Design review of an antibody Fv against a DUF4160 protein

The target was a bacterial DUF4160 domain-containing protein, and the sequence used may represent just one domain of it.

Target sequence: MHEISLFYGIRITMNWNEHNQLHFHVSYADYKATVLIQESRIDKGYIPNRQLKLVLAWCEIHRDELMQNWELSRQDKPLNCINPLI

The site spanned strands, adjoining loops and the start of a helix, mixing tyrosine rings with charged and polar side chains. The binder was an antibody Fv of 236 residues.

Starting design: VH: EVQLVQSGAEVKKPGESLKISCKGSGYTFTLLGIGWVRQMPGKGLEWMGDIVPEDSDTTYSEKFKVQVTISADKSISTAYLQWSSLKASDTAMYYCARHNSAKETGSVPFFEYWGQGTLVTVSS VL: DIVMTQTPLSLSVTPGQPASISCRSSQSLVDDDGDNSLHWYLQKPGQSPQLLIYKASNRASGVPDRFSGSGSGTDFTLKISRVEAEDVGVYYCSQREQQLITFGQGTKVEIK

The two are predicted to dock like this:
């Protein structure tokens, strides 16, 4: 897992060699979830609703950068860090 | 010891308002979510919604989203379920339940402790 | 919403005999850590629900070891190795894989 952003205690990570769906991983405290990049919605797991709203807003703003990182991850290339939500 | 103590049974008429309570003790009230579950007479369990008291962050089942209001008062460790205008179809048992601690049992919340239930009867 | 389907809906068991309850979800309940977000509750007659099994296979504190949970993905099973009179009630499976909670319809277990 590679950390691509961190804001308000929310860690955004992405894995190399993931299959099937365009997603990123989110962690906050002891909570974990996956978020679908194109749909901007939770896929699996749970994040408290306040933090989930922040993640989904960040996803909307940075969708193109997330899609670029997904392509890099499929090629086993270094991922780009993405600006945090302010 | 963790306890969830709910307010007593209610007998109401259609159109009246109602606010029932769930007082949590034996843990840090603000840190763990409280959910509300409806059980109609002779029926199964239906999740209505949750609140995290720390910031009053609420999540509603789509079915109940416009029918009830979930709130909390941190100063008295109490969560609430509220109707502005009751219907006869609101006759049910209502449970509050506390989420698990994510550190102890994993990240996805489930209901570890349950209140005793509040019976609400709405009749003409 | 993820739909949870229990079978059977009712079960009459001779004391001392095994019982098995199935729960099927409309979507996979496997989370990012490989855990299944599937939980079992028992509601005894006249009582509040109580947690029996969390994350498919973990017994809650104080739950006898005659209760066991198994399964992964979409298909889950609760087993009672030898049913006792105190096991009478309605068993519910539940999930929270996404922000929403859903319950199965319940399985009523009775003693014959």

Binder residues are marked HC for the heavy chain or LC for the light chain, and are numbered sequentially along each chain rather than by an antibody scheme. All structures and binding outcomes here came from computation, and none was measured. Each step mutated the working design, meaning the best one so far. At first this was the starting design, which could not be placed reliably on the target.

In the first step, binding under HC D57L/V108L with LC S28N was predicted to be impaired. The mutations removed a charge from CDR-H2, enlarged an aliphatic side chain in CDR-H3 and put an amide in CDR-L1. Neither version had a dependable pose, so contacts could not explain the loss, and no single mutation could be blamed.

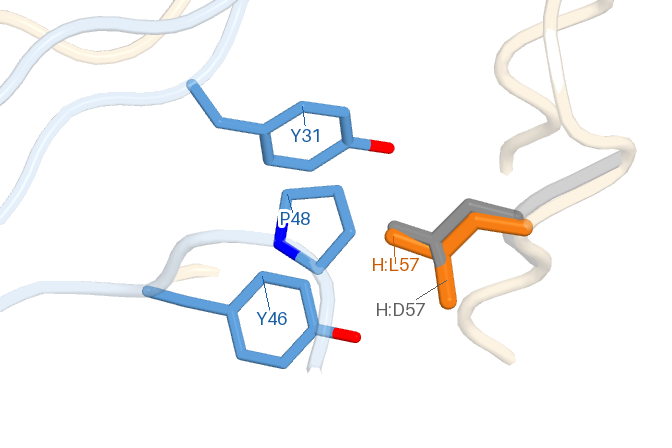
HC D57L with the old binder laid onto the new pose, showing the old side chain in gray, the new one in orange, and target Y31, Y46 and P48 in blue. Dashes in these pictures mark polar contacts in a single prediction; some don't hold up in repeat predictions, and the text doesn't count them.

The next step tried HC T59D, and modelled binding held about steady. The new CDR-H2 aspartate rested against target N49, whereas the threonine version had no settled placement. Gaining an identifiable contact did not amount to an improvement, and the mutation was not kept.

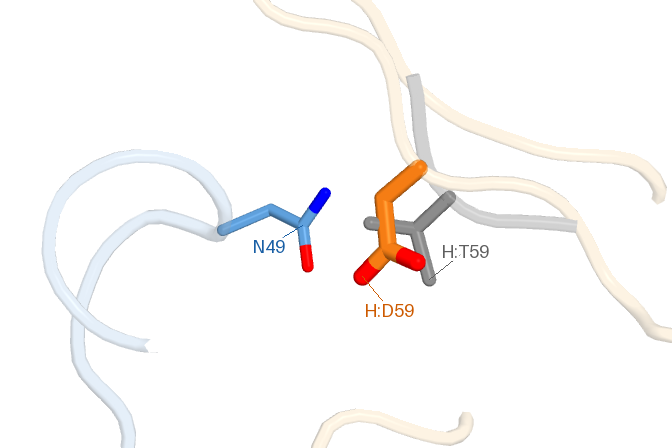
HC T59D, shown with target N49.

Introducing LC R96A lowered the predicted affinity. Alanine stripped a long, positively charged side chain from CDR-L3. With the complex uncertain before and after, it was unclear whether the arginine served the interface or the loop itself.

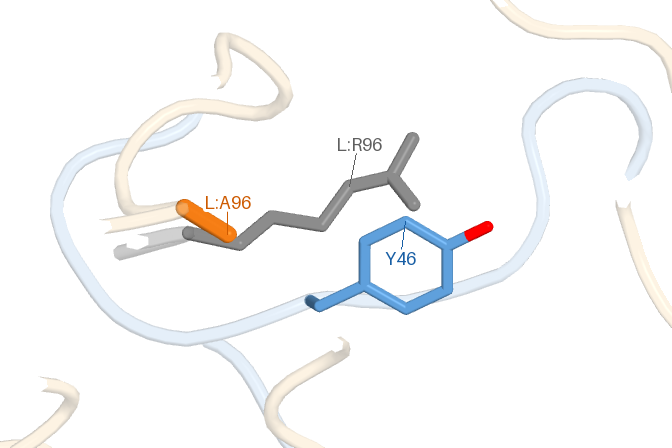
LC R96A, shown with target Y46.

Taken on its own, HC K103Y appeared to disfavor binding in the model. It exchanged a flexible, charged CDR-H3 side chain for an aromatic ring. No trustworthy contacts were available to explain the result, and the lysine stayed.

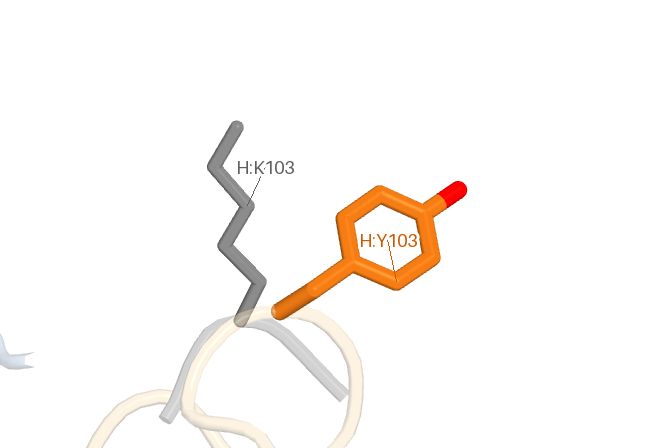
HC K103Y with the old binder laid onto the new pose and no target residue near enough to draw.

Predicted affinity for HC D57H was compromised, again without a reliable pose. Both variants that replaced this CDR-H2 aspartate had now fared worse. This one isolated the position, suggesting that its negative charge or small size was useful.

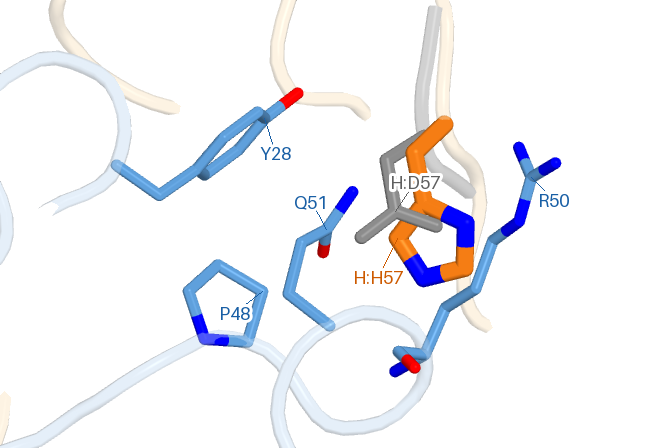
HC D57H with the old binder laid onto the new pose, shown with target Y28, P48, R50 and Q51.

Computed binding under LC E97L was impaired. Leucine replaced an acidic CDR-L3 side chain with a hydrophobic one, but the binder's placement remained unresolved and offered no explanation.

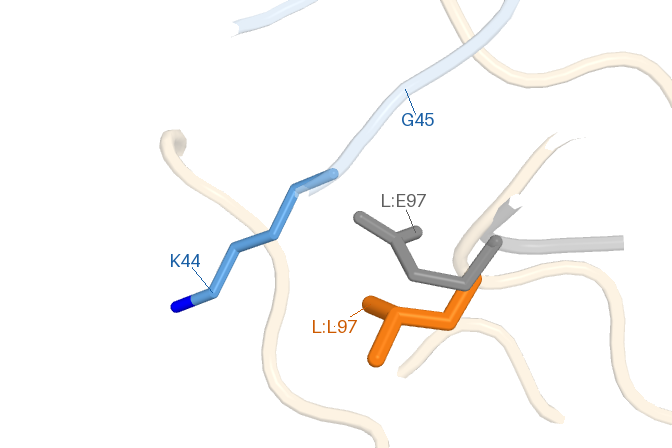
LC E97L, shown with target K44 and G45.

The following step tried LC V30T/E97L/Q98Y, and binding dropped according to the model. A more polar residue in CDR-L1 and an aromatic one in CDR-L3 did not rescue LC E97L, nor did they produce a credible pose.

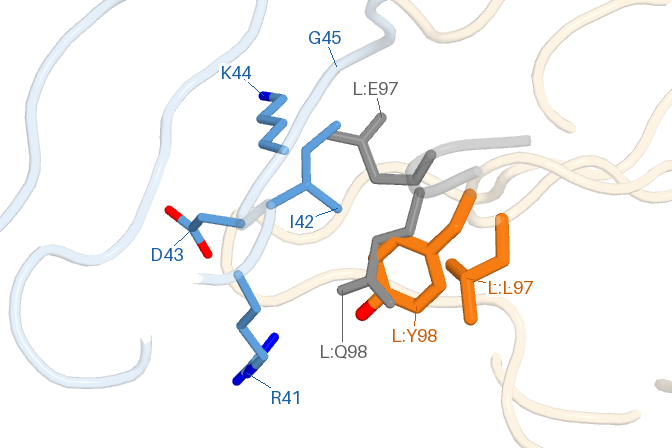
LC E97L/Q98Y, shown with target R41, I42, D43, K44 and G45.

Introducing HC A102K with LC V30T/E97L reduced the expected affinity. The set made the loops more positive, and the complex remained too uncertain to interpret. Every variant containing LC E97L had fared worse, which argued for keeping the glutamate but said little about the accompanying mutations.

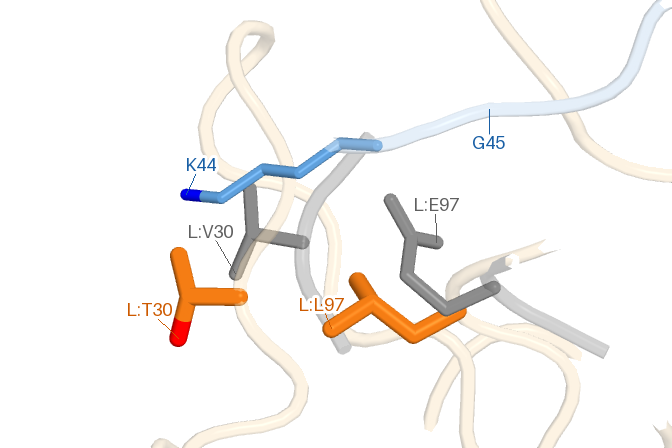
LC V30T/E97L, shown with target K44 and G45.

By itself, LC S28G appeared roughly neutral for predicted binding. Removing the small hydroxyl side chain from CDR-L1 left the pose undetermined. The starting sequence remained the working design.

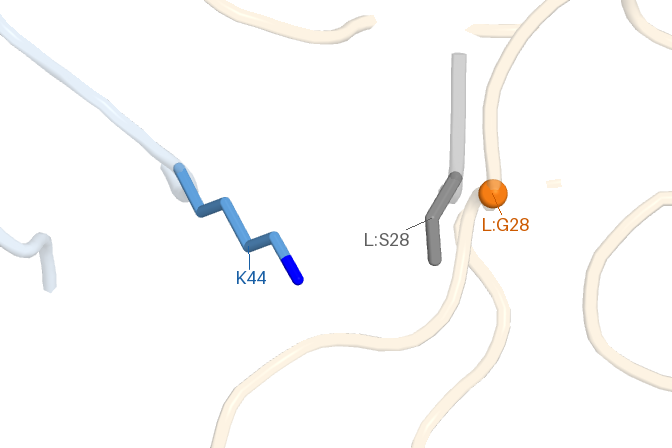
LC S28G, shown with target K44.

Predicted affinity for LC D32Y was improved. The aspartate version had no reliable placement, but the CDR-L1 tyrosine lay against target H25, K32, A33 and T34 and formed a hydrogen bond to that histidine. Tyrosine offers a broad ring that can cover a strand surface, along with a polar tip, and this combination probably suited the patch. The mutation entered the working design.

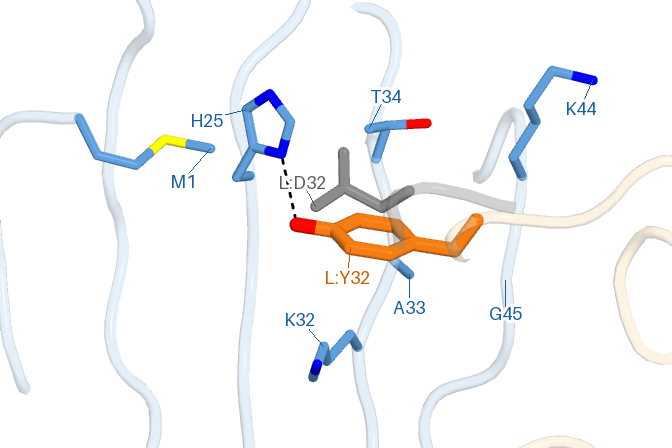
LC D32Y, shown with target M1, H25, K32, A33, T34, K44 and G45.

Binding under HC S107V with LC Y32W was predicted to be impaired. The CDR-H3 serine had touched target Y31 while the LC tyrosine covered the strand patch, and after the change the pose became unreliable. Tryptophan is bulkier than tyrosine, valine is branched where serine is not, and each substitution removed a hydroxyl. Either could have been responsible, and neither was kept.

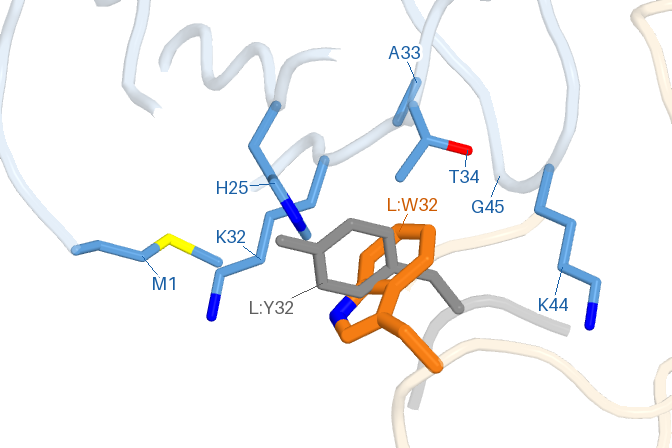
LC Y32W, shown with target M1, H25, K32, A33, T34, K44 and G45.

When HC P109E was tried, modelled binding dropped sharply. The CDR-H3 proline had sat against target Y46, whereas the glutamate variant could not be placed with confidence. Proline restrains the backbone and presents a compact ring that pairs well with aromatic faces, and a flexible, charged side chain plausibly lost both advantages.

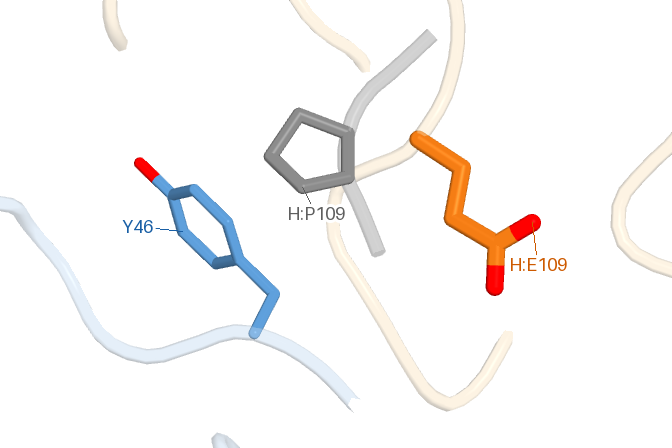
HC P109E laid onto the earlier design's pose, shown with target Y46.

Introducing HC G33P left the predicted affinity about the same. The CDR-H1 glycine had made no consistent contact, and the proline only grazed target Y31. Elsewhere, HC A102 gained contact with target D30 while HC V108 lost contact with target G45, changes that may have offset each other. The working design stayed as it was.

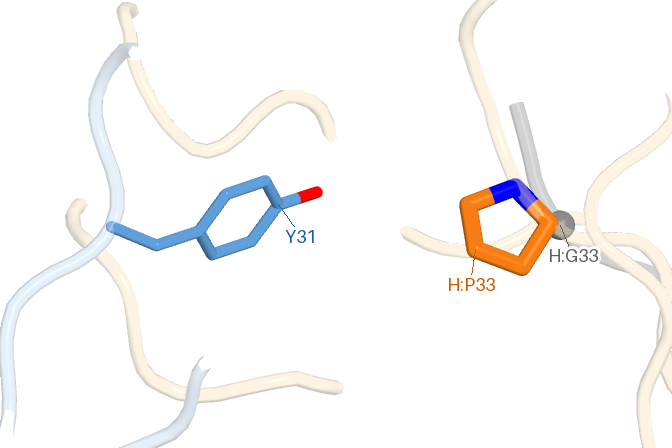
HC G33P, shown with target Y31.

Taken together, HC D57L/S107Y/P109F appeared to disfavor binding in the model. In the working design, HC D57 lay against target N49 and R50, hydrogen-bonding to both backbones and to the asparagine side chain. HC S107 and P109 met target Y31 and Y46, respectively. The variant had no dependable pose. Leucine could not supply the aspartate's hydrogen bonds, and two new aromatic rings may have crowded CDR-H3, though these effects were not separated.

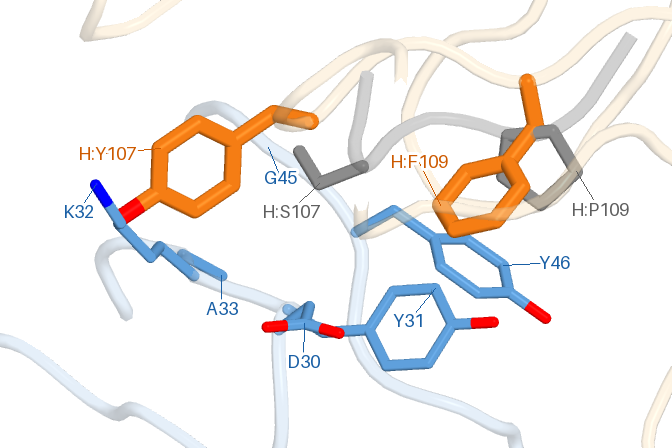
HC S107Y/P109F laid onto the earlier design's pose, shown with target D30, Y31, K32, A33, G45 and Y46.

Computed affinity for HC P109W was severely compromised. The proline's contact with target Y46 again gave way to an uncertain complex. Since an acid and a large aromatic had each caused a large loss here, the position seemed to need proline's size or backbone geometry more than hydrophobic surface as such.

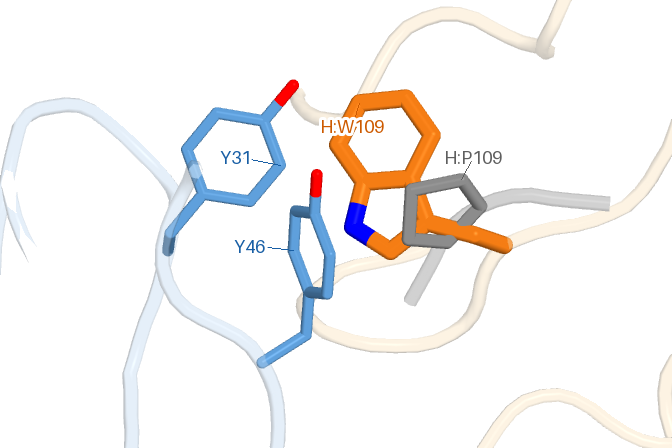
HC P109W laid onto the earlier design's pose, shown with target Y31 and Y46.

Binding under HC V52M/E54L was predicted to improve. Neither original CDR-H2 residue had touched the target consistently. Afterwards HC M52 reached target P48, while HC L54 still made no lasting contact. HC A102 also met target D30, and LC Y32 gained packing against target G45 while losing it against target H25. Methionine's longer, flexible side chain plausibly fitted the nonpolar proline ring, but removing the glutamate's charge could also have contributed. Both mutations were carried forward.

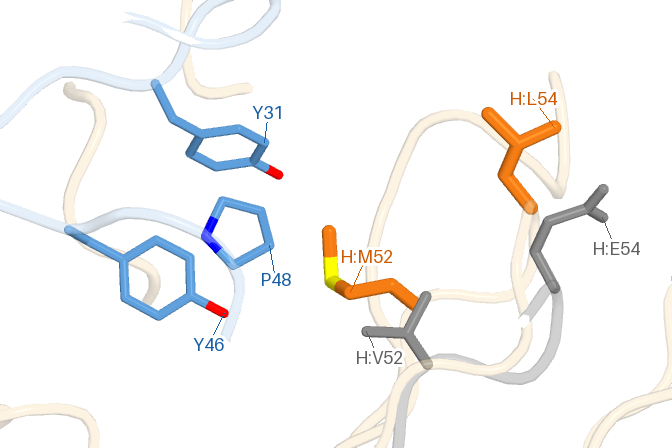
HC V52M/E54L, shown with target Y31, Y46 and P48.

The next step tried HC F29D/G33P with LC V30D, and modelled binding rose. HC position 29 made no steady contact before or after, HC P33 brushed target Y31 and Y46 where glycine had not, and LC D30 only skimmed target K44, as the valine had.

The clearer changes lay elsewhere. The backbone of HC L31 gained a hydrogen bond to target Y31, HC D55 met target R50, and HC D57 bonded to the side chain of target N49 but no longer to its backbone. HC V108 lost contact with target G45 and Y46. The gain may therefore have come from repositioned loops, or from added negative charge facing a site rich in basic residues. No single mutation could be credited, and HC G33P alone had been neutral in an earlier background. All three were kept.

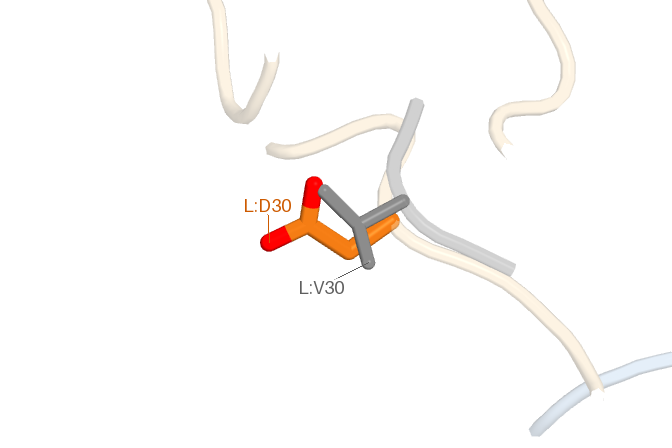
LC V30D, with no target residue near enough to draw.

The best design overall carried HC F29D/G33P/V52M/E54L and LC V30D/D32Y. Its predicted binding was far better than that of the starting design, although confidence in the modelled interface was only moderate.

Final design: VH: EVQLVQSGAEVKKPGESLKISCKGSGYTDTLLPIGWVRQMPGKGLEWMGDIMPLDSDTTYSEKFKVQVTISADKSISTAYLQWSSLKASDTAMYYCARHNSAKETGSVPFFEYWGQGTLVTVSS VL: DIVMTQTPLSLSVTPGQPASISCRSSQSLDDYDGDNSLHWYLQKPGQSPQLLIYKASNRASGVPDRFSGSGSGTDFTLKISRVEAEDVGVYYCSQREQQLITFGQGTKVEIK

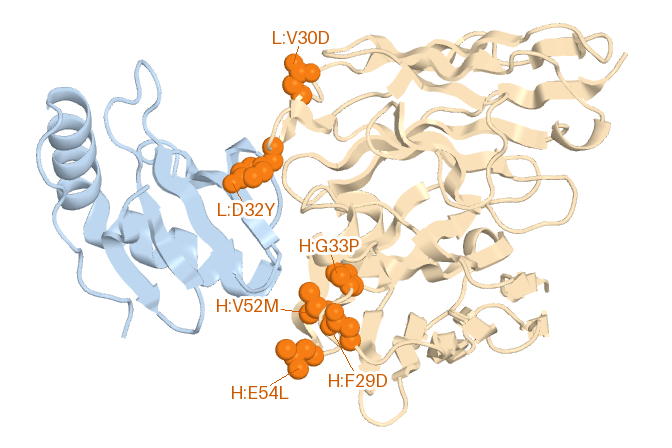
The whole final complex, with the target in pale blue, the binder in pale orange and the side chains that differ from the start as orange spheres.

On the target's strands, the predictions favored a tyrosine at LC 32, the only mutation that improved the design by itself. In the final model it covered target K32, A33, T34, K44 and G45. Along the loop leading to the helix, they favored a compact proline at HC 109 against target Y46 and, as part of a pair with HC L54, a flexible hydrophobic methionine at HC 52 against target P48. At the helix, they favored an aspartate at HC 57, which hydrogen-bonded to target N49 and the backbone of target R50 and formed a salt bridge with target K53. HC D55 lay against the same arginine.

Polar side chains able to reach the target's backbone completed the predicted interface, though none of the following three was tested alone. HC S107 bonded to the backbone at target K32 and Y46, LC D31 at target G45, and LC Q99 at target I47, with the glutamine also resting on target Y46 and L52. Around target D30 and Y31, contact came from HC A102, HC K103 and the backbone of HC L31.

The predictions argued most strongly against glutamate or tryptophan at HC 109. They also disfavored replacing HC D57, the single mutations HC K103Y, LC R96A and LC E97L, and combinations that enlarged HC S107 or LC Y32. Overall, they favored a tyrosine on the strands, a compact CDR-H3 surface against the target's tyrosines, and acidic side chains facing the basic helix.